Designing a nanobody against a JAB domain-containing protein

The target is a JAB domain-containing protein from Sphingomonas daechungensis, or possibly one domain of it: MRYQRAEQPLKLDGPEAAQALFAGCFAESDPARECLWIAHVDSELNCIHLTRHDGIEGEADLPIRAIIADALLQQSSGLLLAHNHPSGDPTPSRMDCLSTRRLAAAASALDCQVLDHLIFAGERSISFRSLGYL

The starting binder is a 118-residue nanobody: EVQLVESGGGLVQPGGSLRLSCAASDYIFSYATMGWYRQAPGKGREFVAAINYGGGTEYADSVKGRFTISRDNSKNTVYLQMNSLRAEDTAVYYCAALLNVDDEEYYWGQGTQVTVSS

In silico complex, binder last:
Amino acid sequence: MRYQRAEQPLKLDGPEAAQALFAGCFAESDPARECLWIAHVDSELNCIHLTRHDGIEGEADLPIRAIIADALLQQSSGLLLAHNHPSGDPTPSRMDCLSTRRLAAAASALDCQVLDHLIFAGERSISFRSLGYL
Amino acid sequence: EVQLVESGGGLVQPGGSLRLSCAASDYIFSYATMGWYRQAPGKGREFVAAINYGGGTEYADSVKGRFTISRDNSKNTVYLQMNSLRAEDTAVYYCAALLNVDDEEYYWGQGTQVTVSS
Repeated sequence: MRYQRAEQPLKLDGPEAAQALFAGCFAESDPARECLWIAHVDSELNCIHLTRHDGIEGEADLPIRAIIADALLQQSSGLLLAHNHPSGDPTPSRMDCLSTRRLAAAASALDCQVLDHLIFAGERSISFRSLGYL
Repeated sequence: EVQLVESGGGLVQPGGSLRLSCAASDYIFSYATMGWYRQAPGKGREFVAAINYGGGTEYADSVKGRFTISRDNSKNTVYLQMNSLRAEDTAVYYCAALLNVDDEEYYWGQGTQVTVSS
């Protein structure tokens, strides 16, 4: 019989933890293509679900219905979002900001909070919450 | 079902000190901007101090230099150290949390009374 320690839950309890998770996600993906990663957390900030959505960009809406459906199914307390800008400029677009605010309002109605939105561009990343957009 | 619970209020003489605490029930509030507001009898609720996700602080002019806000995310708790208290600081002090700046939807505690009197 082989002893196995219970795997520690991945706790997303600060900007470094969230950045490290998503940096790993984007390191294994095509940097020329935009994609969106969403981490769902419980009330103790344990990551309970992770999804990817391909083919999104600044002029397209976030897939809000799909995200909300996932959040409801998982009973998520919080959401962390990340997407990449192939251009190398991590500046949030107007649509990035508008769509994130729309998602936050919809999630809040379900007692689920958008905790942050990170944008990765090359070696750079930014946080919506650190910049005051959330 | 998010709850903010204030404690540490009481009666103190002018020039004295108090430390208020605010415990949040949900660790998602470690991402929130947390703050303190106060309401004196017959007056509206007024801003006292705030601390954001990155640790940046803001204070009302009337308390700057006397009050210090801080947070300990490992305990999911925000503090207000109040020094050099004056009679004008007498109020009910409310803890507040803001997770979505666009909604301006604040989560509020029930308040703790601070009374500064001889």

Numbering runs sequentially along each chain and follows no antibody scheme. The nanobody's first binding loop, CDR1, lies against target loop residues S43 to L45 and a hydrophobic patch that includes L80 and L115. CDR2 meets target P15 and R129, while CDR3 reaches target Q113, L134 and the helix carrying R101.

All structures and binding changes here are computed predictions, with no measurement to confirm them. Each step makes one or more replacements in the running best, which begins as the starting binder.

Step 1. Binder D102, in CDR3, rests against target R101 and forms a salt bridge with it. Is there any binding benefit from D102->Y? Result: Yes, a predicted benefit, and Y102 is carried forward. The tyrosine still lies against R101 and hydrogen-bonds to the backbone of target Y133. Its ring and longer reach seem to make up for the lost charge pair.

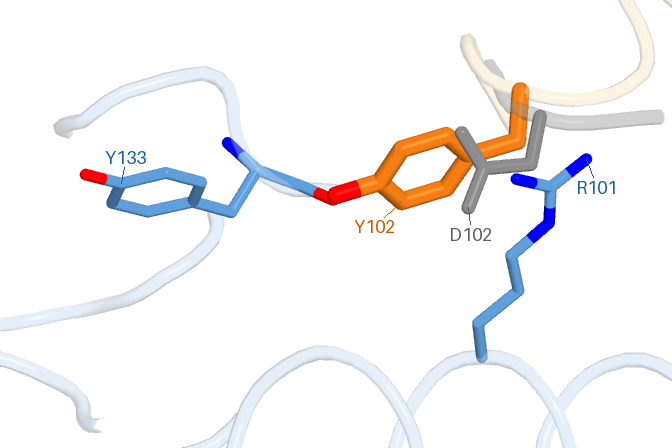
D102->Y beside target R101 and Y133, with the old side chain in gray, the new one in orange and target residues in blue. In every panel, a dashed line is a polar contact in that particular model; the text goes by what most predictions agree on, which may be fewer bonds.

Step 2. Binder A32 has no stable target contact, while Y102 meets target R101 and Y133. Would A32->G with Y102->D be a gain or a loss for binding? Result: A large predicted loss, so neither is kept. The variant has no reliable modelled placement. Undoing step 1 probably contributes, and glycine may loosen CDR1, but the effects cannot be separated.

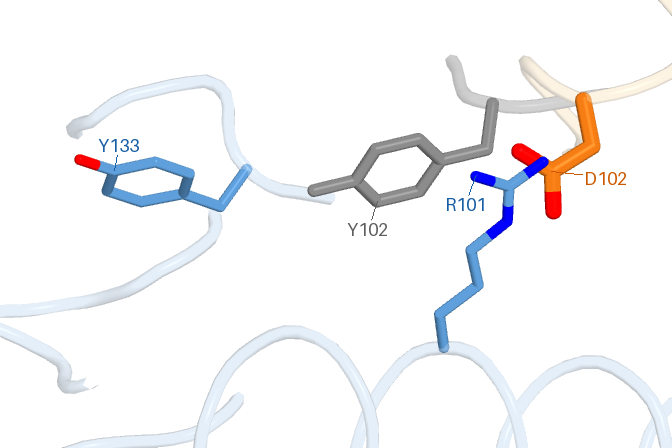
Y102->D near target R101 and Y133, with the variant laid onto the earlier pose.

Step 3. In CDR1, I28 touches target S77, Q113 and L115. Binder Y31 sits against target L45, L80, L115 and R129 and hydrogen-bonds to the L12 backbone. Is the binder worse after I28->L and Y31->W? Result: Yes, it is predicted to bind worse, and the pair is dropped. W31 keeps the L12 bond and adds target G14, P15, A18 and D116, while L28 trades target Q113 for L45. Binder D26 and Y27 lose their hold on target S43, which may outweigh the added packing.

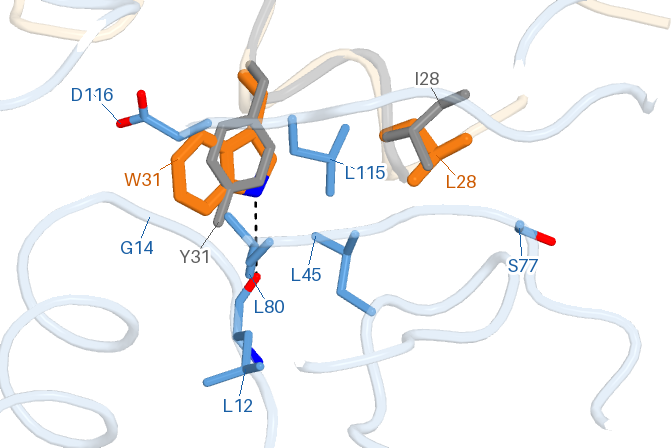
Y31->W and I28->L among target L12, G14, L45, S77, L80, L115 and D116.

Step 4. Binder Y31 covers the hydrophobic patch, and Y53 in CDR2 leans on target P15 and R129. Would ordering Y31->N with Y53->Q give a better binder? Result: No, a far worse one is predicted, and the running best stands. No dependable binding arrangement emerges. Smaller polar amides probably cannot replace the surface of the aromatic rings, though neither change is tested alone.

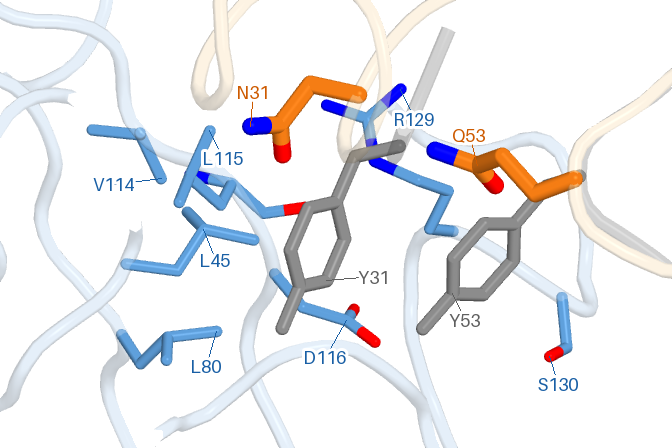
Y31->N and Y53->Q laid onto the earlier pose, near target L45, L80, L115, R129 and S130.

Step 5. Binder I28 and Y31 both touch target L115, and Y107 in CDR3 grazes target Q113. What is the expected affinity change for I28->V, Y31->F and Y107->G? Result: A large predicted decrease, so all are discarded. The binder's position becomes uncertain. Phenylalanine lacks the hydroxyl that bonds to target L12, and the other replacements remove bulk, so any of them could contribute.

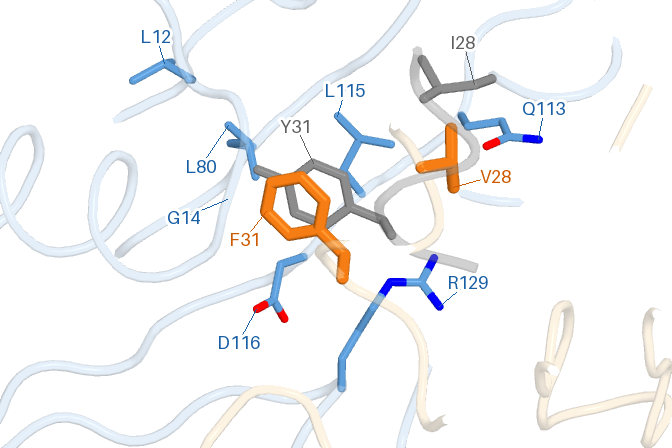
Y31->F and I28->V with target L12, L80, Q113, L115 and R129.

Step 6. Binder Y107 makes only glancing contact with target Q113. Does Y107->F bring any binding benefit? Result: Yes, a predicted benefit, and F107 joins the running best. The ring now settles against Q113, perhaps because it fits more closely without a hydroxyl to accommodate.

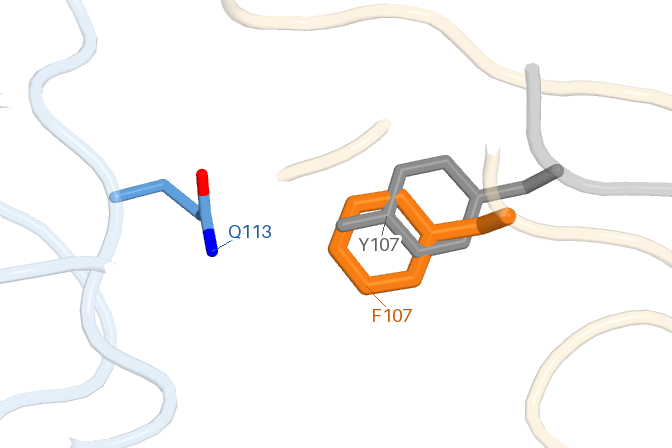
Y107->F beside target Q113.

Step 7. Binder S30 brushes target L45, Y102 meets target R101 and Y133, and F107 rests on target Q113. Would S30->D, Y102->K and F107->A be a gain or a loss? Result: A large predicted loss, and none is kept. With no trustworthy model of the complex, the reasons are guesses: lysine may repel target R101, aspartate puts charge near a leucine, and alanine removes a ring.

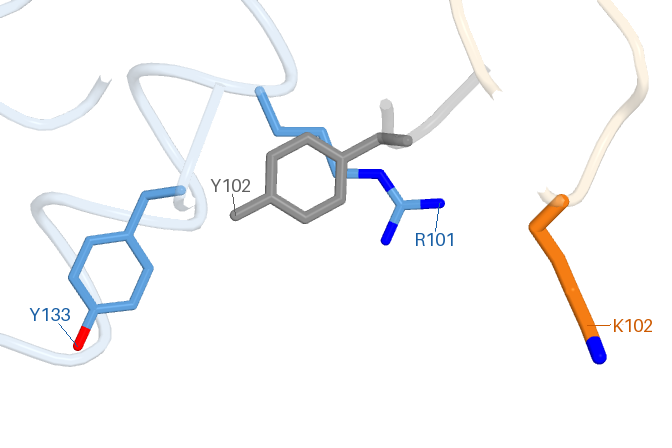
Y102->K laid onto the earlier pose, near target R101 and Y133.

Step 8. Binder D26, in CDR1, touches target S43, while Y102 spans target R101 and Y133. Do D26->Q and Y102->V make a worse binder than the running best? Result: Yes, it is predicted to bind far worse and is set aside. The nanobody shifts, bringing Q26 to target D13 and leaving V102 skimming target R101, A104 and A105. Binder Y27 trades its backbone hydrogen bond with target S43 for a bond to target S77. Disturbing both loops at once may unseat the binder.

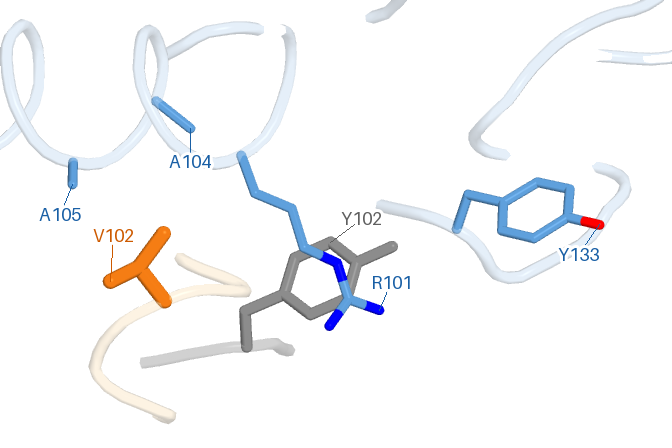
Y102->V with target R101, A104, A105 and Y133.

Step 9. Binder D103, in CDR3, scarcely reaches target A105. Would ordering D103->L give a better binder? Result: Yes, a better one is predicted, and L103 is carried forward. Leucine lies against target A104 and A105, although binder Y102 loses its bond to target Y133. These helix alanines offer a small nonpolar surface, which likely suits leucine better than a carboxylate that prefers water.

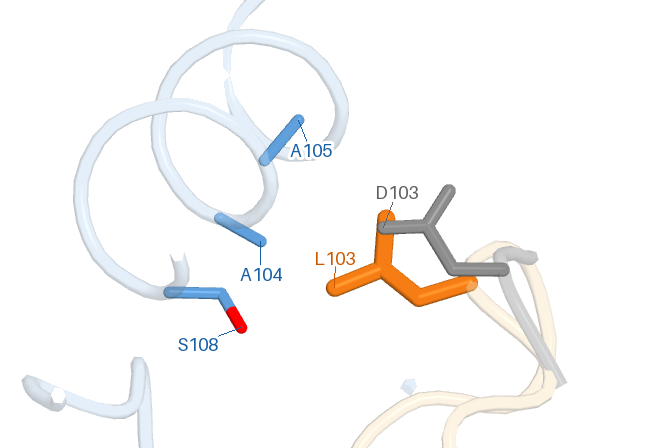
D103->L beside target A104, A105 and S108.

Step 10. Binder Y31 occupies the hydrophobic patch, G54 in CDR2 has no lasting contact, and Y102 leans on target R101. What affinity change is expected from Y31->W, G54->D and Y102->G? Result: A predicted increase, and all three are kept. W31 retains the hydrogen bonds to target L12 and R129 and extends onto G14, P15 and D116. Binder G102 bonds to target R101 through its backbone, while D54 finds no steady partner. The broader ring may help, but it is not isolated here, and it also appears in the weaker prediction of step 3.

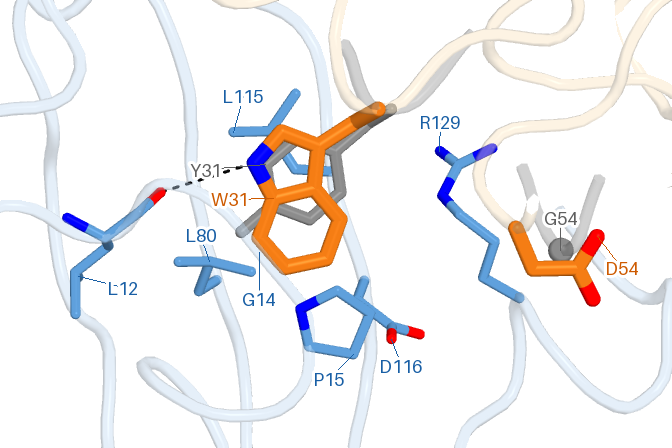
Y31->W and G54->D with target L12, G14, P15, L80, L115, D116 and R129.

Step 11. Binder V101, in CDR3, touches target L134. Is there any binding benefit from V101->I? Result: No predicted benefit and no harm, so valine stays. Isoleucine keeps L134, adds target V114, L115, D116, F128 and R129, and forms a backbone hydrogen bond with V114. These richer contacts do not explain the unchanged outcome.

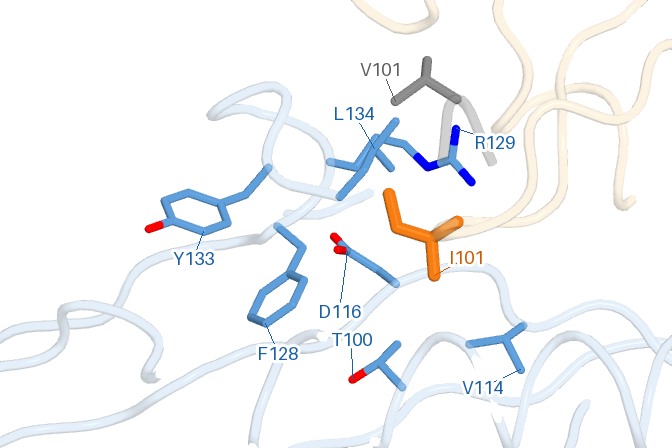
V101->I near target V114, D116, F128, R129 and L134, with the old binder laid onto the new pose.

Step 12. Binder Y27, in CDR1, lies against target E44 and L45 and bonds backbone to backbone with S43. Would Y27->M be a gain or a loss? Result: A predicted loss, so tyrosine remains. Methionine holds no steady contact, binder D26 leaves target S43, and binder I28 and L99 leave target Q113. New hydrogen bonds to target D13 and S130 apparently do not compensate. The ring probably helps seat the whole loop, which would explain how a side-chain change costs a backbone bond.

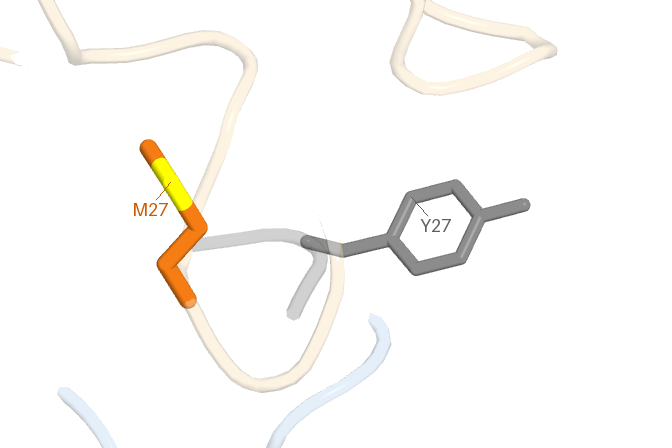
Y27->M with the old binder laid onto the new pose and no target residue close enough to draw.

Step 13. Binder S30 grazes target D13 and L45, V101 touches target L134, and E105 in CDR3 hydrogen-bonds to target S108. Is the binder worse after S30->Y, V101->W and E105->L? Result: Yes, it is predicted to bind far worse, and none is retained. Y30 rests on target D13 and L45, and W101 still reaches only target L134. Binder L105 loses the S108 bond, and framework residue E1 sits near the like-charged target D111. The lost bond and added bulk are both plausible causes.

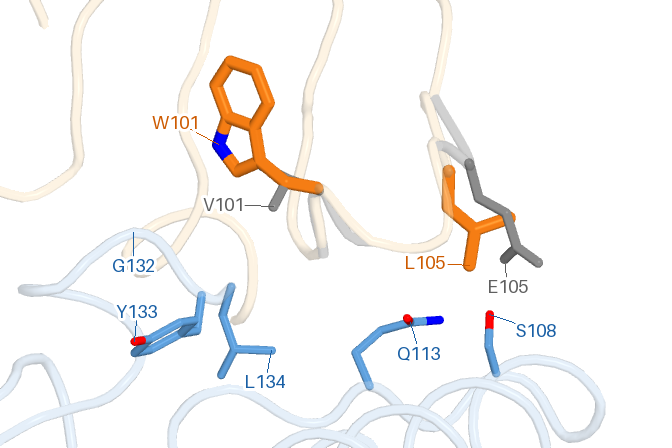
V101->W and E105->L with target S108, Q113, G132, Y133 and L134.

Step 14. Binder W31 covers the hydrophobic patch, while N100 in CDR3 lightly touches target A104, Q113, V114, R129 and L134. Would ordering W31->L with N100->M give a better binder? Result: No, a far worse one is predicted, and the running best stands. The variant cannot be placed with confidence. Leucine offers neither a broad ring nor a side-chain donor for target L12, a likely cost, though methionine may share the blame.

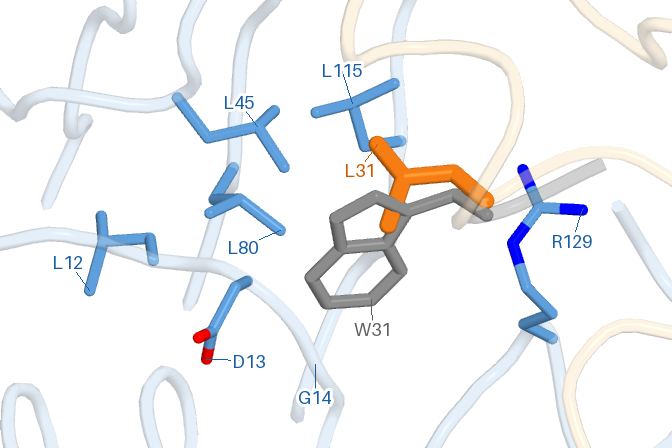
W31->L laid onto the earlier pose, among target L12, L45, L80, L115 and R129.

Step 15. Binder L103 covers target A104 and A105, and F107 rests on target Q113. What is the expected affinity change for L103->T with F107->Y? Result: A predicted decrease, so both are dropped. Threonine touches only A105, while tyrosine hydrogen-bonds to Q113. Steps 6 and 9 suggest that both replacements give up useful packing, which the new bond does not repay.

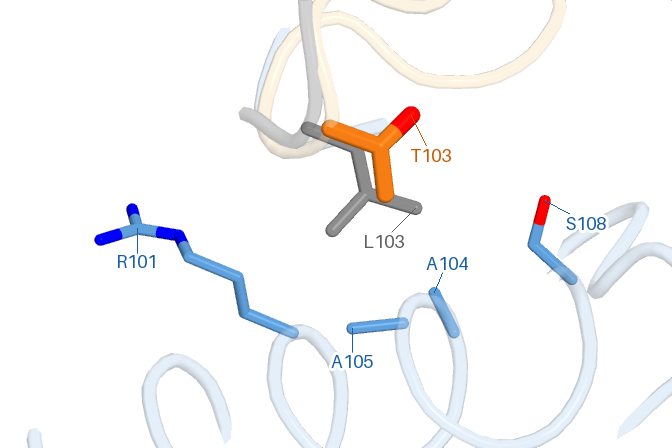
L103->T beside target R101, A104, A105 and S108.

Step 16. Binder F107 still lies against target Q113. Does F107->G alone offer any binding benefit? Result: None. It is a predicted liability, and phenylalanine stays. Glycine loses the contact, and binder E1 comes near the negative charge of target D111. The ring probably supplies packing and may also steady the end of CDR3.

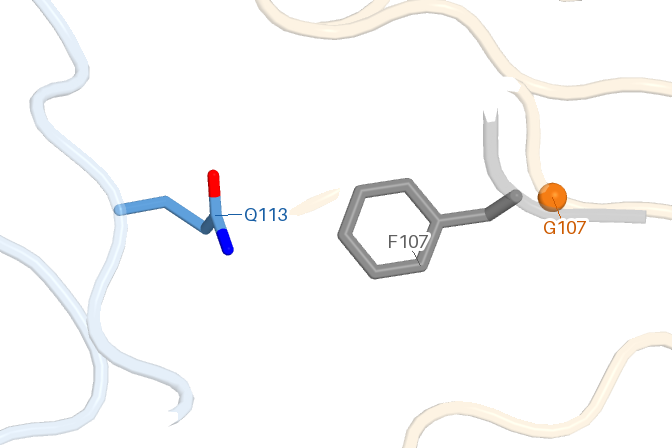
F107->G beside target Q113.

Step 17. Binder G102 bonds through its backbone to target R101, and E105 hydrogen-bonds to target S108. Would G102->D with E105->Q be a gain or a loss? Result: A predicted gain, and both are carried forward. D102 keeps the backbone bond and adds packing and a salt bridge with R101. Q105, whose amide can both donate and accept, bonds to target S108 and Q113. Binder L103 also reaches target R101, while F107 loses its packing against Q113. Either replacement could account for the gain.

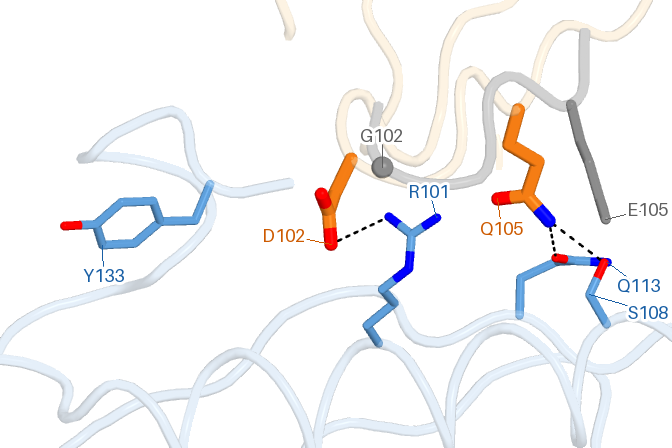
G102->D and E105->Q with target R101, S108, Q113 and Y133.

Step 18. Binder L103 now touches target R101, A104 and A105. Is the binder worse after L103->D? Result: Yes, it is predicted to bind worse, so leucine stays. Aspartate gives up those contacts and merely brushes target S108. As in step 9, this helix face appears to prefer a nonpolar partner.

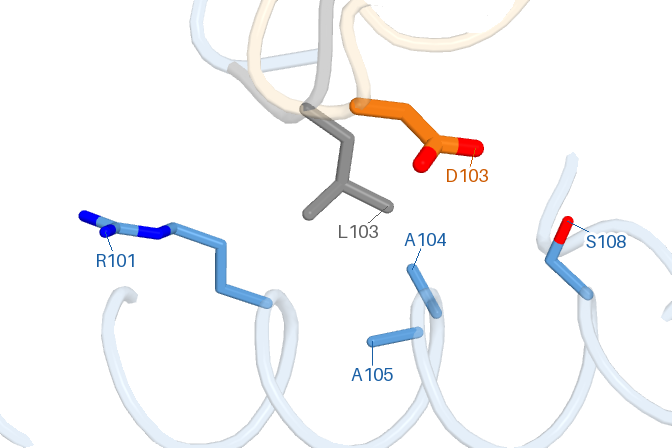
L103->D beside target R101, A104, A105 and S108.

The overall best design comes from step 17: EVQLVESGGGLVQPGGSLRLSCAASDYIFSWATMGWYRQAPGKGREFVAAINYDGGTEYADSVKGRFTISRDNSKNTVYLQMNSLRAEDTAVYYCAALLNVDLEQYFWGQGTQVTVSS

It carries Y31->W, G54->D, D103->L, E105->Q and Y107->F, with position 102 back at its original aspartate. It is predicted to bind far better than the start, and its interface is modelled with confidence.

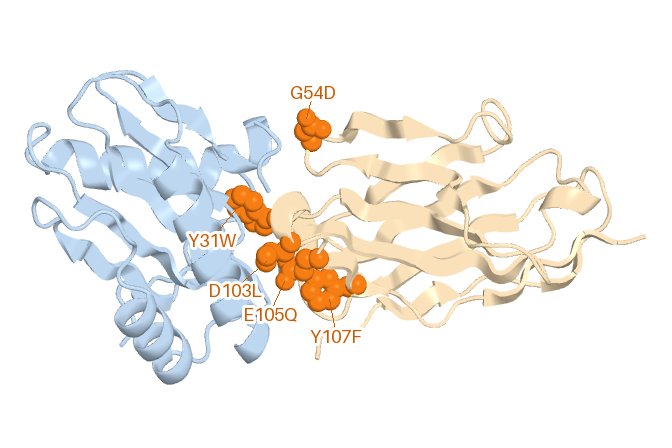
The final complex, with the target in pale blue, the binder in pale orange and side chains that differ from the start as orange spheres.

In CDR1, the predictions favor an aromatic hydrogen-bond donor at position 31, tryptophan or tyrosine, covering target L45, L80 and L115 while bonding to the L12 backbone. They also favor tyrosine at 27 against the target's S43 loop. Binder I28, Y53 and L99 supply further packing, though none is tested alone.

In CDR3, the clearest predicted preferences are leucine at 103, against the target's helix alanines, and phenylalanine at 107, even though its Q113 contact fades in the final model. Aspartate at 102 and glutamine at 105 are favored as a pair, facing target R101, S108 and Q113, although tyrosine also serves at 102 in an earlier design. Valine and isoleucine do about equally well at 101.

The predictions argue against aspartate at 103, glycine at 107 and methionine at 27. Less certainly, because other replacements accompany them, they also disfavor side chains at 31 that lack either the ring or the donor, and lysine or valine at 102.